# Mutating a minibinder against a molybdenum cofactor carrier

The starting design is a 74-residue minibinder that lays its first strand alongside a strand of its target, a molybdenum cofactor carrier from a Rhodospirillaceae bacterium. All structures here are computed, so every effect on binding is a prediction rather than a measurement.

Target sequence: MSSEPDSYVIDKIVSGGQTGVDRAALDAALRLGIECGGWCPLGRWAEDGEIAEHYPLQETESPDPAERTSLNVSESDGTLVLADEGLDDGSMLTVELAQKLGKSCLIFDFQGKGHVSDVRDWIVRDEVKILNVAGGRESTSPGIYELSIGFLTELFGSLKS

Starting design: MVVIEALINLEPSEPIRKIGGYYVEIYKTKEGKYMIAVYKDKDDRRIAALGFAESKEEIEEAIEKALEELKEEQ

Here is the predicted structure of the unmutated complex.
């Protein structure tokens, strides 16, 4: 039997702690034993209430989600944005901030033509060690958590070294 | 200046436009705003310039601004 911790090419997963993609990223990381963290708004707020204490997130000085988004982008090596049939405004802001901050960013829409391997190849090519994961929230993209947890579990599993 | 790569794996919301040797893809957000991605090559998913529009009426201006930024870099 194996009791050794798995080794991954990614060192850390960060997100903002929101419903949907953010939460799926944290849950997938915790499930697989990958270090996770990131910034969340002052008060640990999300649309489903306060973010549970077991998510190892730091609070910014402002309740404005834009501050946590900027920090998560700037303190990562690259940002993966997951969407389902289009971006919401929060995801578009993430893309805009990545461009302004000169940070690598990949957008993946579940209704598009891409595959998990495209994302894996981007991570390896751009040497992303701290991966910021952003995307739709449940209120704008119902069901995106379930899509994201499945996708991210497969993606992170493919990064096992 | 650093130009960051943002790969988009989406189908555009409108037909792809070819303007001045560039490929322009328009993506409507769920809340009705628009992201404009300009590519140098149809097979290269690296975005050469981004534009943002609050409404459909602003799309042409956003495209023009993004293309002007590319011409200034050359």
């Amino acid at each position: 039997m194996s009791s050794e911790p798995d080794s991954y090419v990614i060192d850390k997963i960060v997100s903002g702690g929101q419903t949907g993609v953010d939460r799926a990223a944290l849950d997938a990381a915790l499930r697989l034993g990958i270090e996770c963290g990131g910034w969340c708004p002052l008060g640990r707020w999300a649309e489903d209430g306060e973010i549970a204490e077991h998510y190892p997130l730091q609070e910014t000085e402002s309740p404005d989600p834009a501050e946590r988004t900027s920090l998560n982008v700037s303190e990562s090596d690259g940002t993966l944005v997951l969407a389902d049939e289009g971006l919401d405004d929060g995801s578009m802001l993430t893309v805009e901030l990545a461009q302004k901050l000169g940070k690598s960013c990949l957008i993946f829409d579940f209704q598009g033509k891409g595959h998990v391997s495209d994302v894996r190849d981007w991570i390896v090519r751009d040497e992303v060690k701290i991966l910021n994961v952003a995307g739709g929230r449940e209120s704008t993209s119902p069901g995106i958590y379930e899509l994201s947890i499945g996708f991210l579990t497969e993606l992170f599993g493919s990064l096992k070294s | 200046m650093v130009v960051i790569e943002a790969l988009i794996n989406l189908e555009p919301s409108e037909p792809i436009r070819k303007i001045g040797g560039y490929y322009v893809e328009i993506y409507k957000t769920k809340e009705g705003k628009y992201m404009i991605a300009v590519y140098k090559d149809k097979d290269d998913r690296r975005i050469a310039a981004l534009g943002f529009a609050e409404s459909k009426e602003e799309i042409e201006e956003a495209i023009e601004k993004a293309l002007e930024e590319l011409k200034e870099e050359q």

Along the paired strands, the backbones of binder Glu5 and Leu7 hydrogen-bond to target Cys105 and Ile107, while binder Asn9 and Leu10 meet target Phe108 and Asp109. Binder Thr29, Lys30 and Glu31 sit against the target loop leading into Asp89. Binder Lys33, Met35, Leu50 and Phe52 cover the target helix that carries Met92, Val95, Glu96 and Gln99.

Trial 1. The sequence containing Glu5Ile is predicted to bind the target more tightly. Besides its backbone bond to target Cys105, the glutamate forms a salt bridge with Arg125, but it also lies near the negative Asp126. Isoleucine instead rests against target Cys105 and Ile107. A branched, nonpolar residue that favors strands probably suits this surface better than a charge with mixed neighbors. The mutation is carried forward.

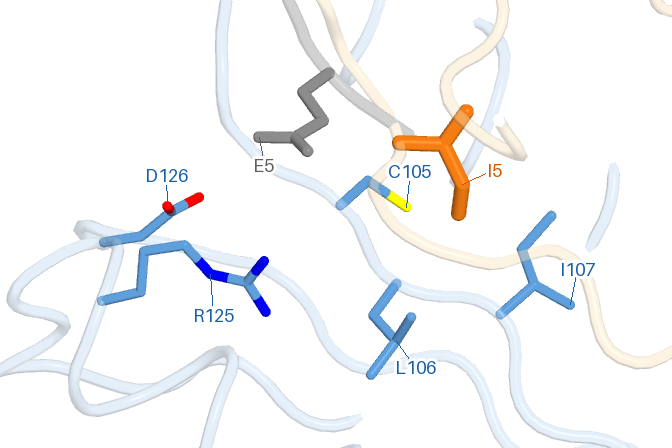
Glu5Ile, with the old side chain in gray, the new one in orange, and target Cys105, Leu106, Ile107, Arg125 and Asp126 in blue. Throughout, dashed lines are the polar contacts of just the one model drawn; the text goes by what most predictions agree on, which may be fewer bonds.

Trial 2. The short version for Leu50His: worse predicted binding than the best design so far. Leucine lies against target Gln99, whereas histidine makes a backbone hydrogen bond to it. Elsewhere, binder Met35 reaches target Ile107, and binder Lys30 stops packing against target Thr140. The polar contact may be a poor exchange for nonpolar cover on the helix. Leu50 stays.

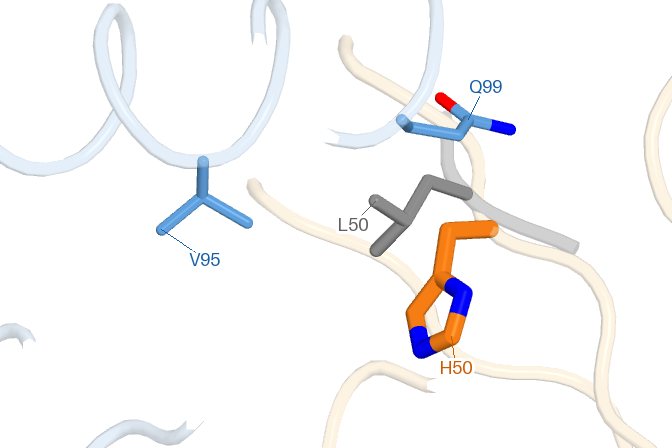
Leu50His beside target Val95 and Gln99.

Trial 3. There is reason to expect that Phe52Met makes binding weaker. Both side chains touch target Met92 and Glu96, so the partners at this position do not explain the result. A flexible chain may cover the helix less well than a rigid ring, and binder Lys30 also loses its contacts with target Gly86 and Ser141. Phe52 is retained.

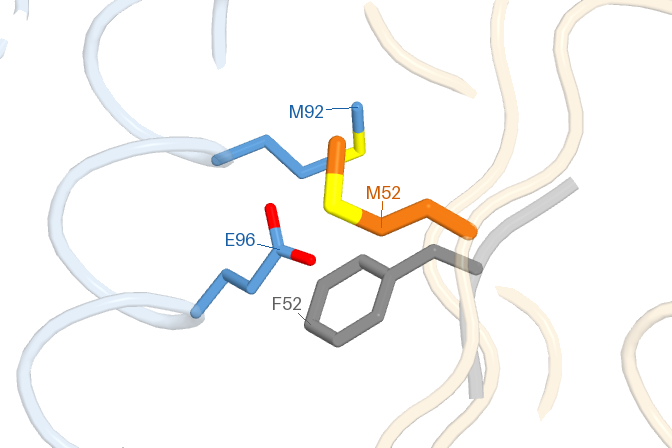
Phe52Met beside target Met92 and Glu96.

Trial 4. The sequence containing Thr29Tyr is predicted to bind far more loosely. Threonine fits against target Asp88 and Met92 and hydrogen-bonds to Asp89. Tyrosine touches Leu87 and Met92 but gives up that bond, and binder Asn9 and Leu10 both lose contacts with target Asp109. The large ring plausibly shifts the binder enough to disturb another part of the interface. Thr29 stays.

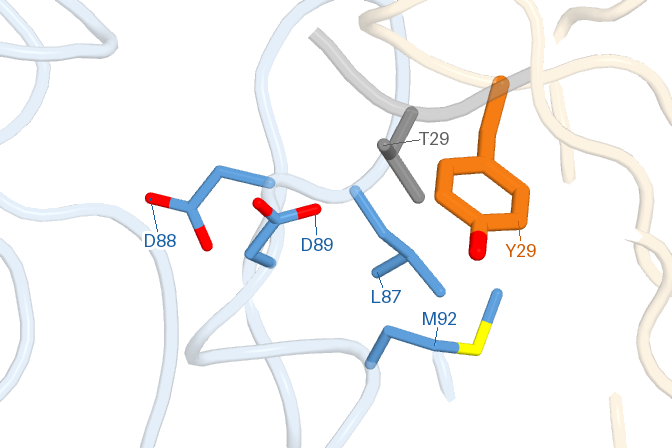
Thr29Tyr with target Leu87, Asp88, Asp89 and Met92.

Trial 5. The short version for Ala6Gln: no real change in predicted binding. Glutamine keeps alanine's backbone bond to target Cys105, adds another to Ile107, touches Leu106 and hydrogen-bonds to Arg125. These additions bring no clear benefit, perhaps because ordering a long polar side chain and stripping away its water offset the gain. The mutation is not adopted.

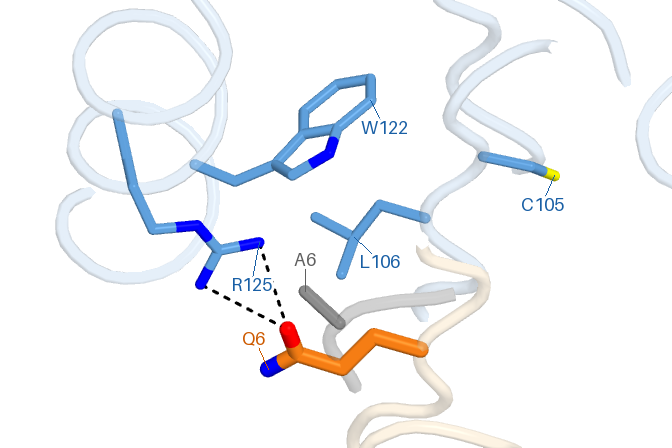
Ala6Gln with target Cys105, Leu106, Trp122 and Arg125.

Trial 6. There is reason to expect that Asn9Gly makes binding stronger. Asparagine hydrogen-bonds to the target backbone at Asp109, Lys113 and Gly114, while glycine only grazes Asp109 and Gly112. Binder Met35 gains a contact with target Ile107. Glycine can adopt backbone angles that other residues resist, which may let the end of the first strand settle more comfortably. Asn9Gly joins Glu5Ile in the best design so far.

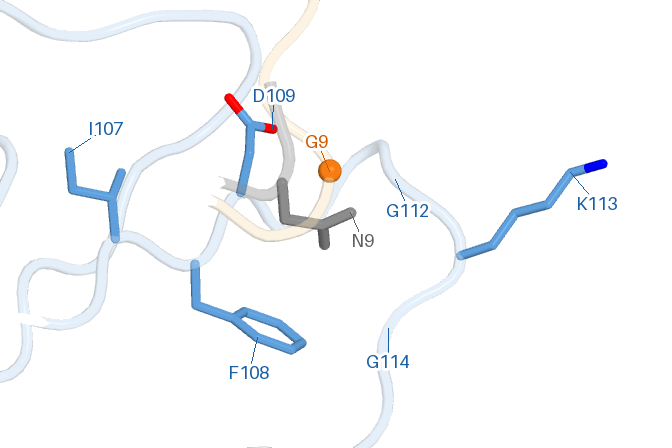
Asn9Gly with target Ile107 to Asp109 and Gly112 to Gly114.

Trial 7. The sequence containing Gly9Ser is predicted to bind more loosely. Where glycine makes only light contact, serine hydrogen-bonds to the backbone of target Asp109 and rests on Gly112. However, binder Ile8 loses its own backbone bond to Asp109, and binder Thr29 and Met35 part from target Leu87 and Ile107, respectively. Even a small side chain here seems to cost contacts elsewhere. Gly9 stays.

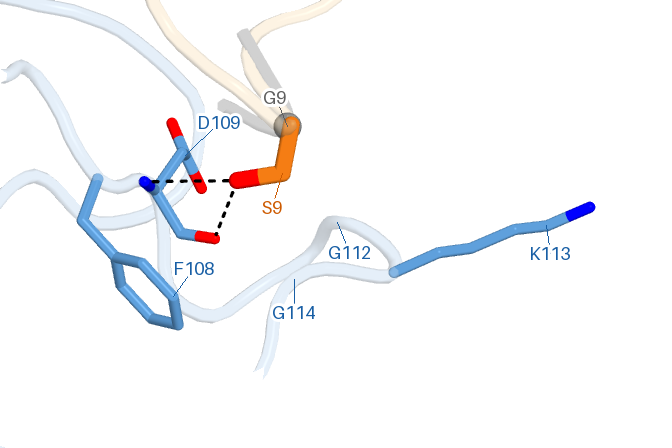
Gly9Ser with target Phe108, Asp109 and Gly112 to Gly114.

Trial 8. The short version for Gly21Lys: predicted binding stays about the same. Neither residue makes a lasting contact with the target from this binder loop, so the added charge presumably has nothing to act on. The design keeps Gly21.

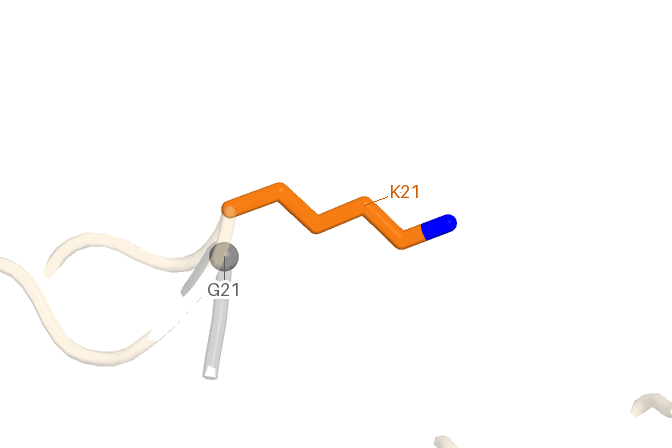
Gly21Lys, with no target residue close enough to be drawn.

Trial 9. There is reason to expect that Lys33Ser makes binding neither stronger nor weaker. Lysine, on the binder's fourth strand, lies along target Asp89 and Met92. Serine still touches Met92 and hydrogen-bonds to Asp89, apparently an even trade for the longer chain. Lys33 is retained.

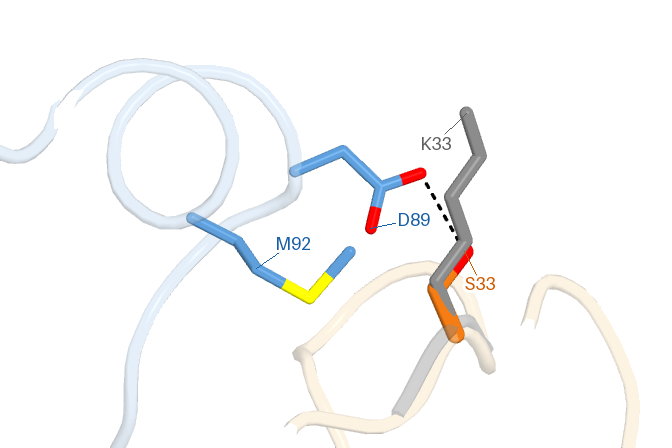
Lys33Ser beside target Asp89 and Met92.

Trial 10. The sequence containing Ile4Arg is predicted to bind more tightly. In the best design so far, this isoleucine just ahead of the first strand offers only a backbone bond to target Cys105. Arginine preserves it, lies against Ser104 and hydrogen-bonds to the backbone of Gly102. Next door, binder Ile5 gains contact with target Val95. A long side chain tipped with hydrogen-bond donors probably suits this polar target loop. Ile4Arg is carried forward with Glu5Ile + Asn9Gly.

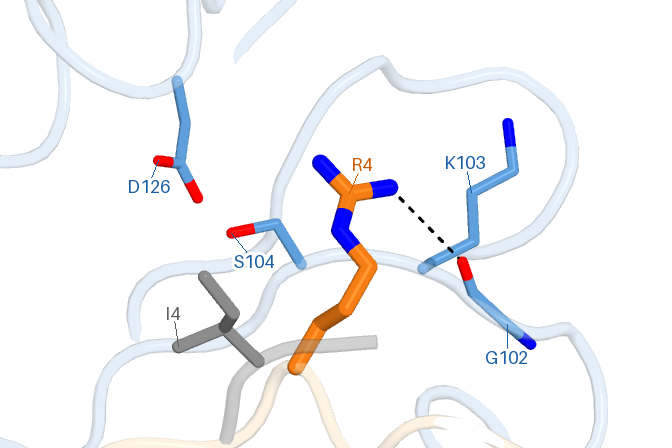
Ile4Arg with target Gly102, Lys103, Ser104 and Asp126.

Trial 11. The short version for Gly9Asn: worse predicted binding. The restored asparagine engages much more of the target than glycine does, pairing its backbone with Ile107 and Asp109, touching Phe108 and Gly112, and bonding to the backbone of Lys113 and Gly114. Yet binder Arg4, Ile5 and Ile8 lose packing against target Ser104, Ala98 and Phe108, respectively. As with serine, local gains appear to come at the expense of the adjoining strand. Gly9 stays.

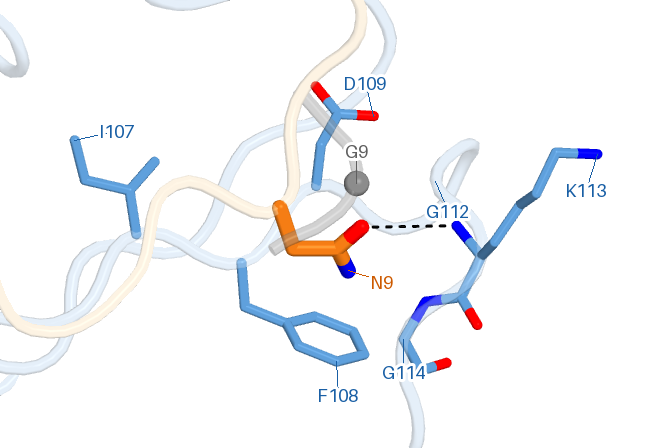
Gly9Asn with target Ile107 to Asp109 and Gly112 to Gly114.

Trial 12. There is reason to expect that Thr29Asn leaves binding about as strong as before. Asparagine drops threonine's contact with target Asp88 but keeps those with Leu87 and Met92, along with the hydrogen bond to Asp89. Set beside the tyrosine result, this suggests that the site suits a compact polar residue able to make that bond. Thr29 is retained.

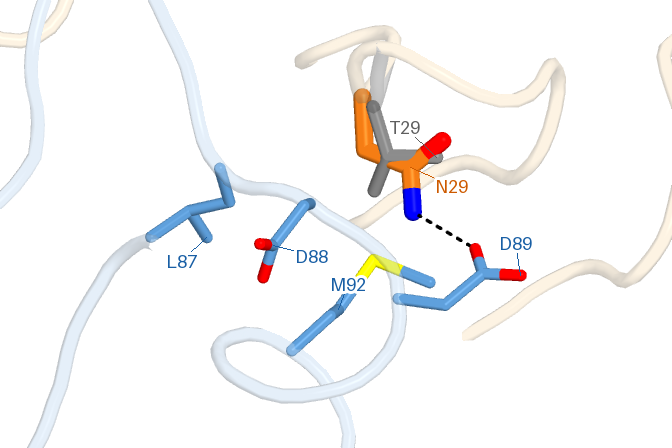
Thr29Asn with target Leu87, Asp88, Asp89 and Met92.

Trial 13. The sequence containing Tyr34Phe is predicted to bind with essentially unchanged tightness. Either ring, on the binder's fourth strand, only brushes target Met92, so the tyrosine hydroxyl seems to contribute little to the interface. Tyr34 stays.

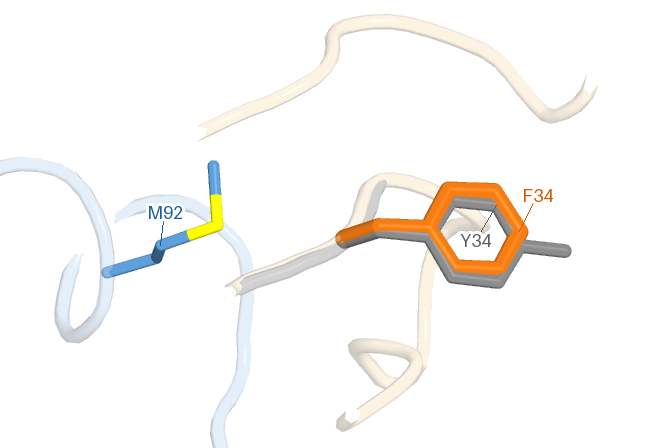
Tyr34Phe near target Met92.

Trial 14. The short version for Phe52Leu: binding is expected to be worse. In the best design so far, phenylalanine spans target Met92, Val95 and Glu96, and leucine falls short of Val95. Binder Met35 and Leu50 pick up that contact, but binder Thr29 and Lys30 lose some of their hold on the target's loops. Nonpolar character alone does not appear to replace the ring. The mutation is dropped.

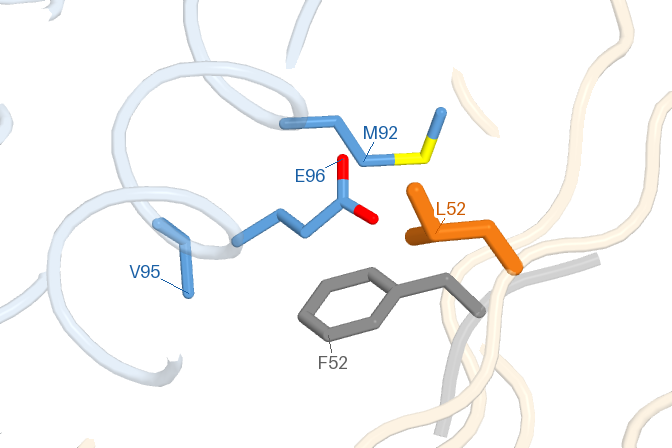
Phe52Leu with target Met92, Val95 and Glu96.

Trial 15. There is reason to expect that Phe52Met, now tried alongside Arg4 and Gly9, makes binding weaker. Methionine keeps target Met92 and Glu96 but misses Val95, which binder Met35 now touches. Binder Arg4, Ile5 and Thr29 also lose contacts. Since methionine fares worse in trial 3 too, where no Val95 contact is lost, the ring's breadth and rigidity are a likelier explanation than any single partner. Phe52 stays.

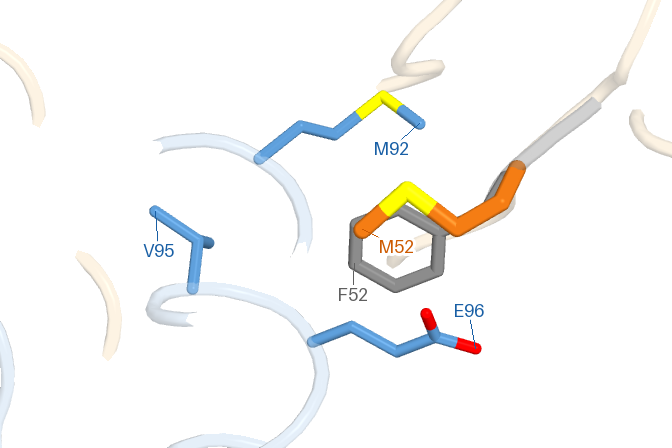
Phe52Met with target Met92, Val95 and Glu96.

Trial 16. The sequence containing Leu10Gln is predicted to bind far more loosely. Leucine nestles among target Gly86, Leu87 and Asp109, bridging the target's loop and strand, while glutamine touches only Glu85. Farther away, binder Arg4 lets go of target Gly102 and Ser104, and binder Ile5 of target Val95. The leucine probably serves as a nonpolar anchor that a polar amide cannot replace. Leu10 is retained.

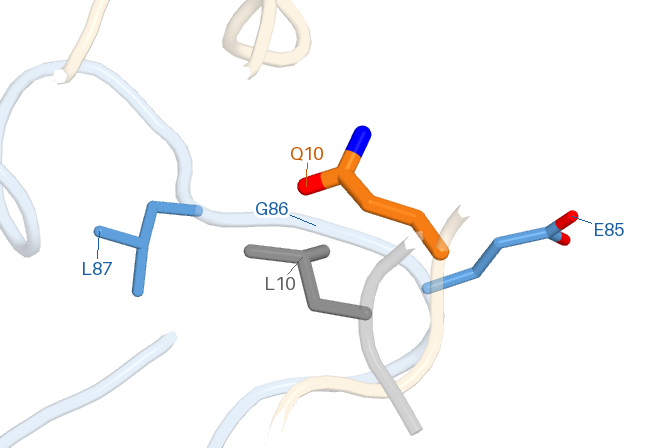
Leu10Gln, with the old binder laid onto the new pose, beside target Glu85, Gly86 and Leu87.

Trial 17. The short version for Met1Lys: no appreciable change in predicted binding. Methionine skims target Gln99, Lys100 and Gly102, and lysine finds no steady partner. The tip of the binder chain seems too loosely engaged to matter much. Met1 stays.

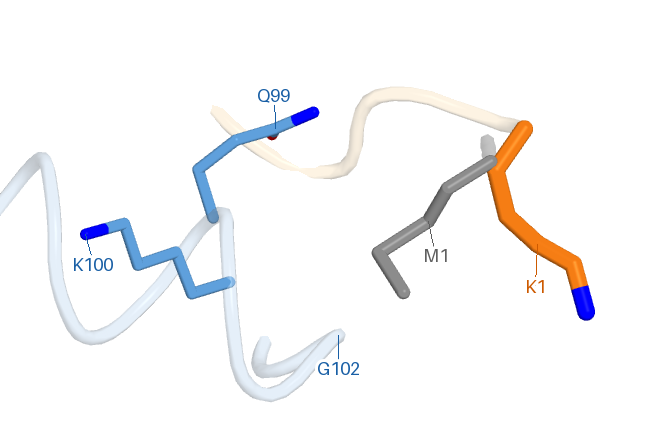
Met1Lys near target Gln99, Lys100 and Gly102.

The best design overall is Ile4Arg + Glu5Ile + Asn9Gly. It is predicted to bind far better than the starting design, and its interface is modelled with confidence.

Final design: MVVRIALIGLEPSEPIRKIGGYYVEIYKTKEGKYMIAVYKDKDDRRIAALGFAESKEEIEEAIEKALEELKEEQ

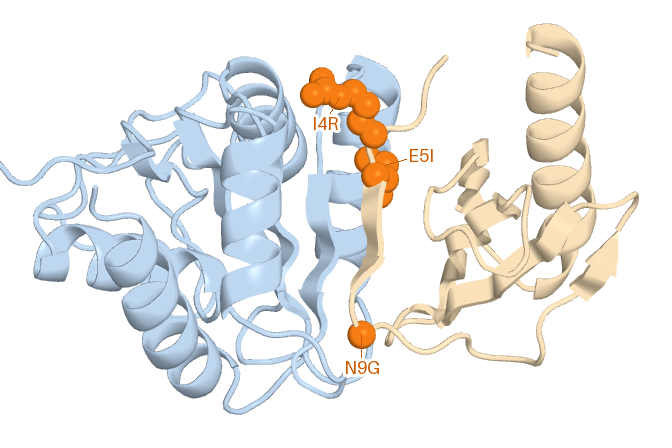
The whole final complex, with the target in pale blue, the binder in pale orange and the side chains that differ from the start as orange spheres.

Against this target, the predictions favor a binder whose backbone at positions 4, 6 and 8 pairs with the target strand from Cys105 to Asp109. Along that stretch they prefer a long hydrogen-bond donor, arginine, at position 4, a nonpolar isoleucine at 5, glycine at 9 and a nonpolar anchor, leucine, at 10. Over the target helix and the loop before it, they favor a compact residue at binder position 29 that can hydrogen-bond to target Asp89, with leucine at 50 and an aromatic phenylalanine at 52. Binder Lys30, Glu31 and Met35 also carry the modelled interface, although no trial tests them, and the substitutions tried at 1, 6, 21, 33 and 34 make little difference.

The predictions argue most strongly against a bulky ring at binder position 29 and a polar amide at 10. They also disfavor glutamate at 5, histidine at 50, methionine or leucine at 52, and serine or asparagine at 9, where added hydrogen bonds come with lost contacts elsewhere in the interface.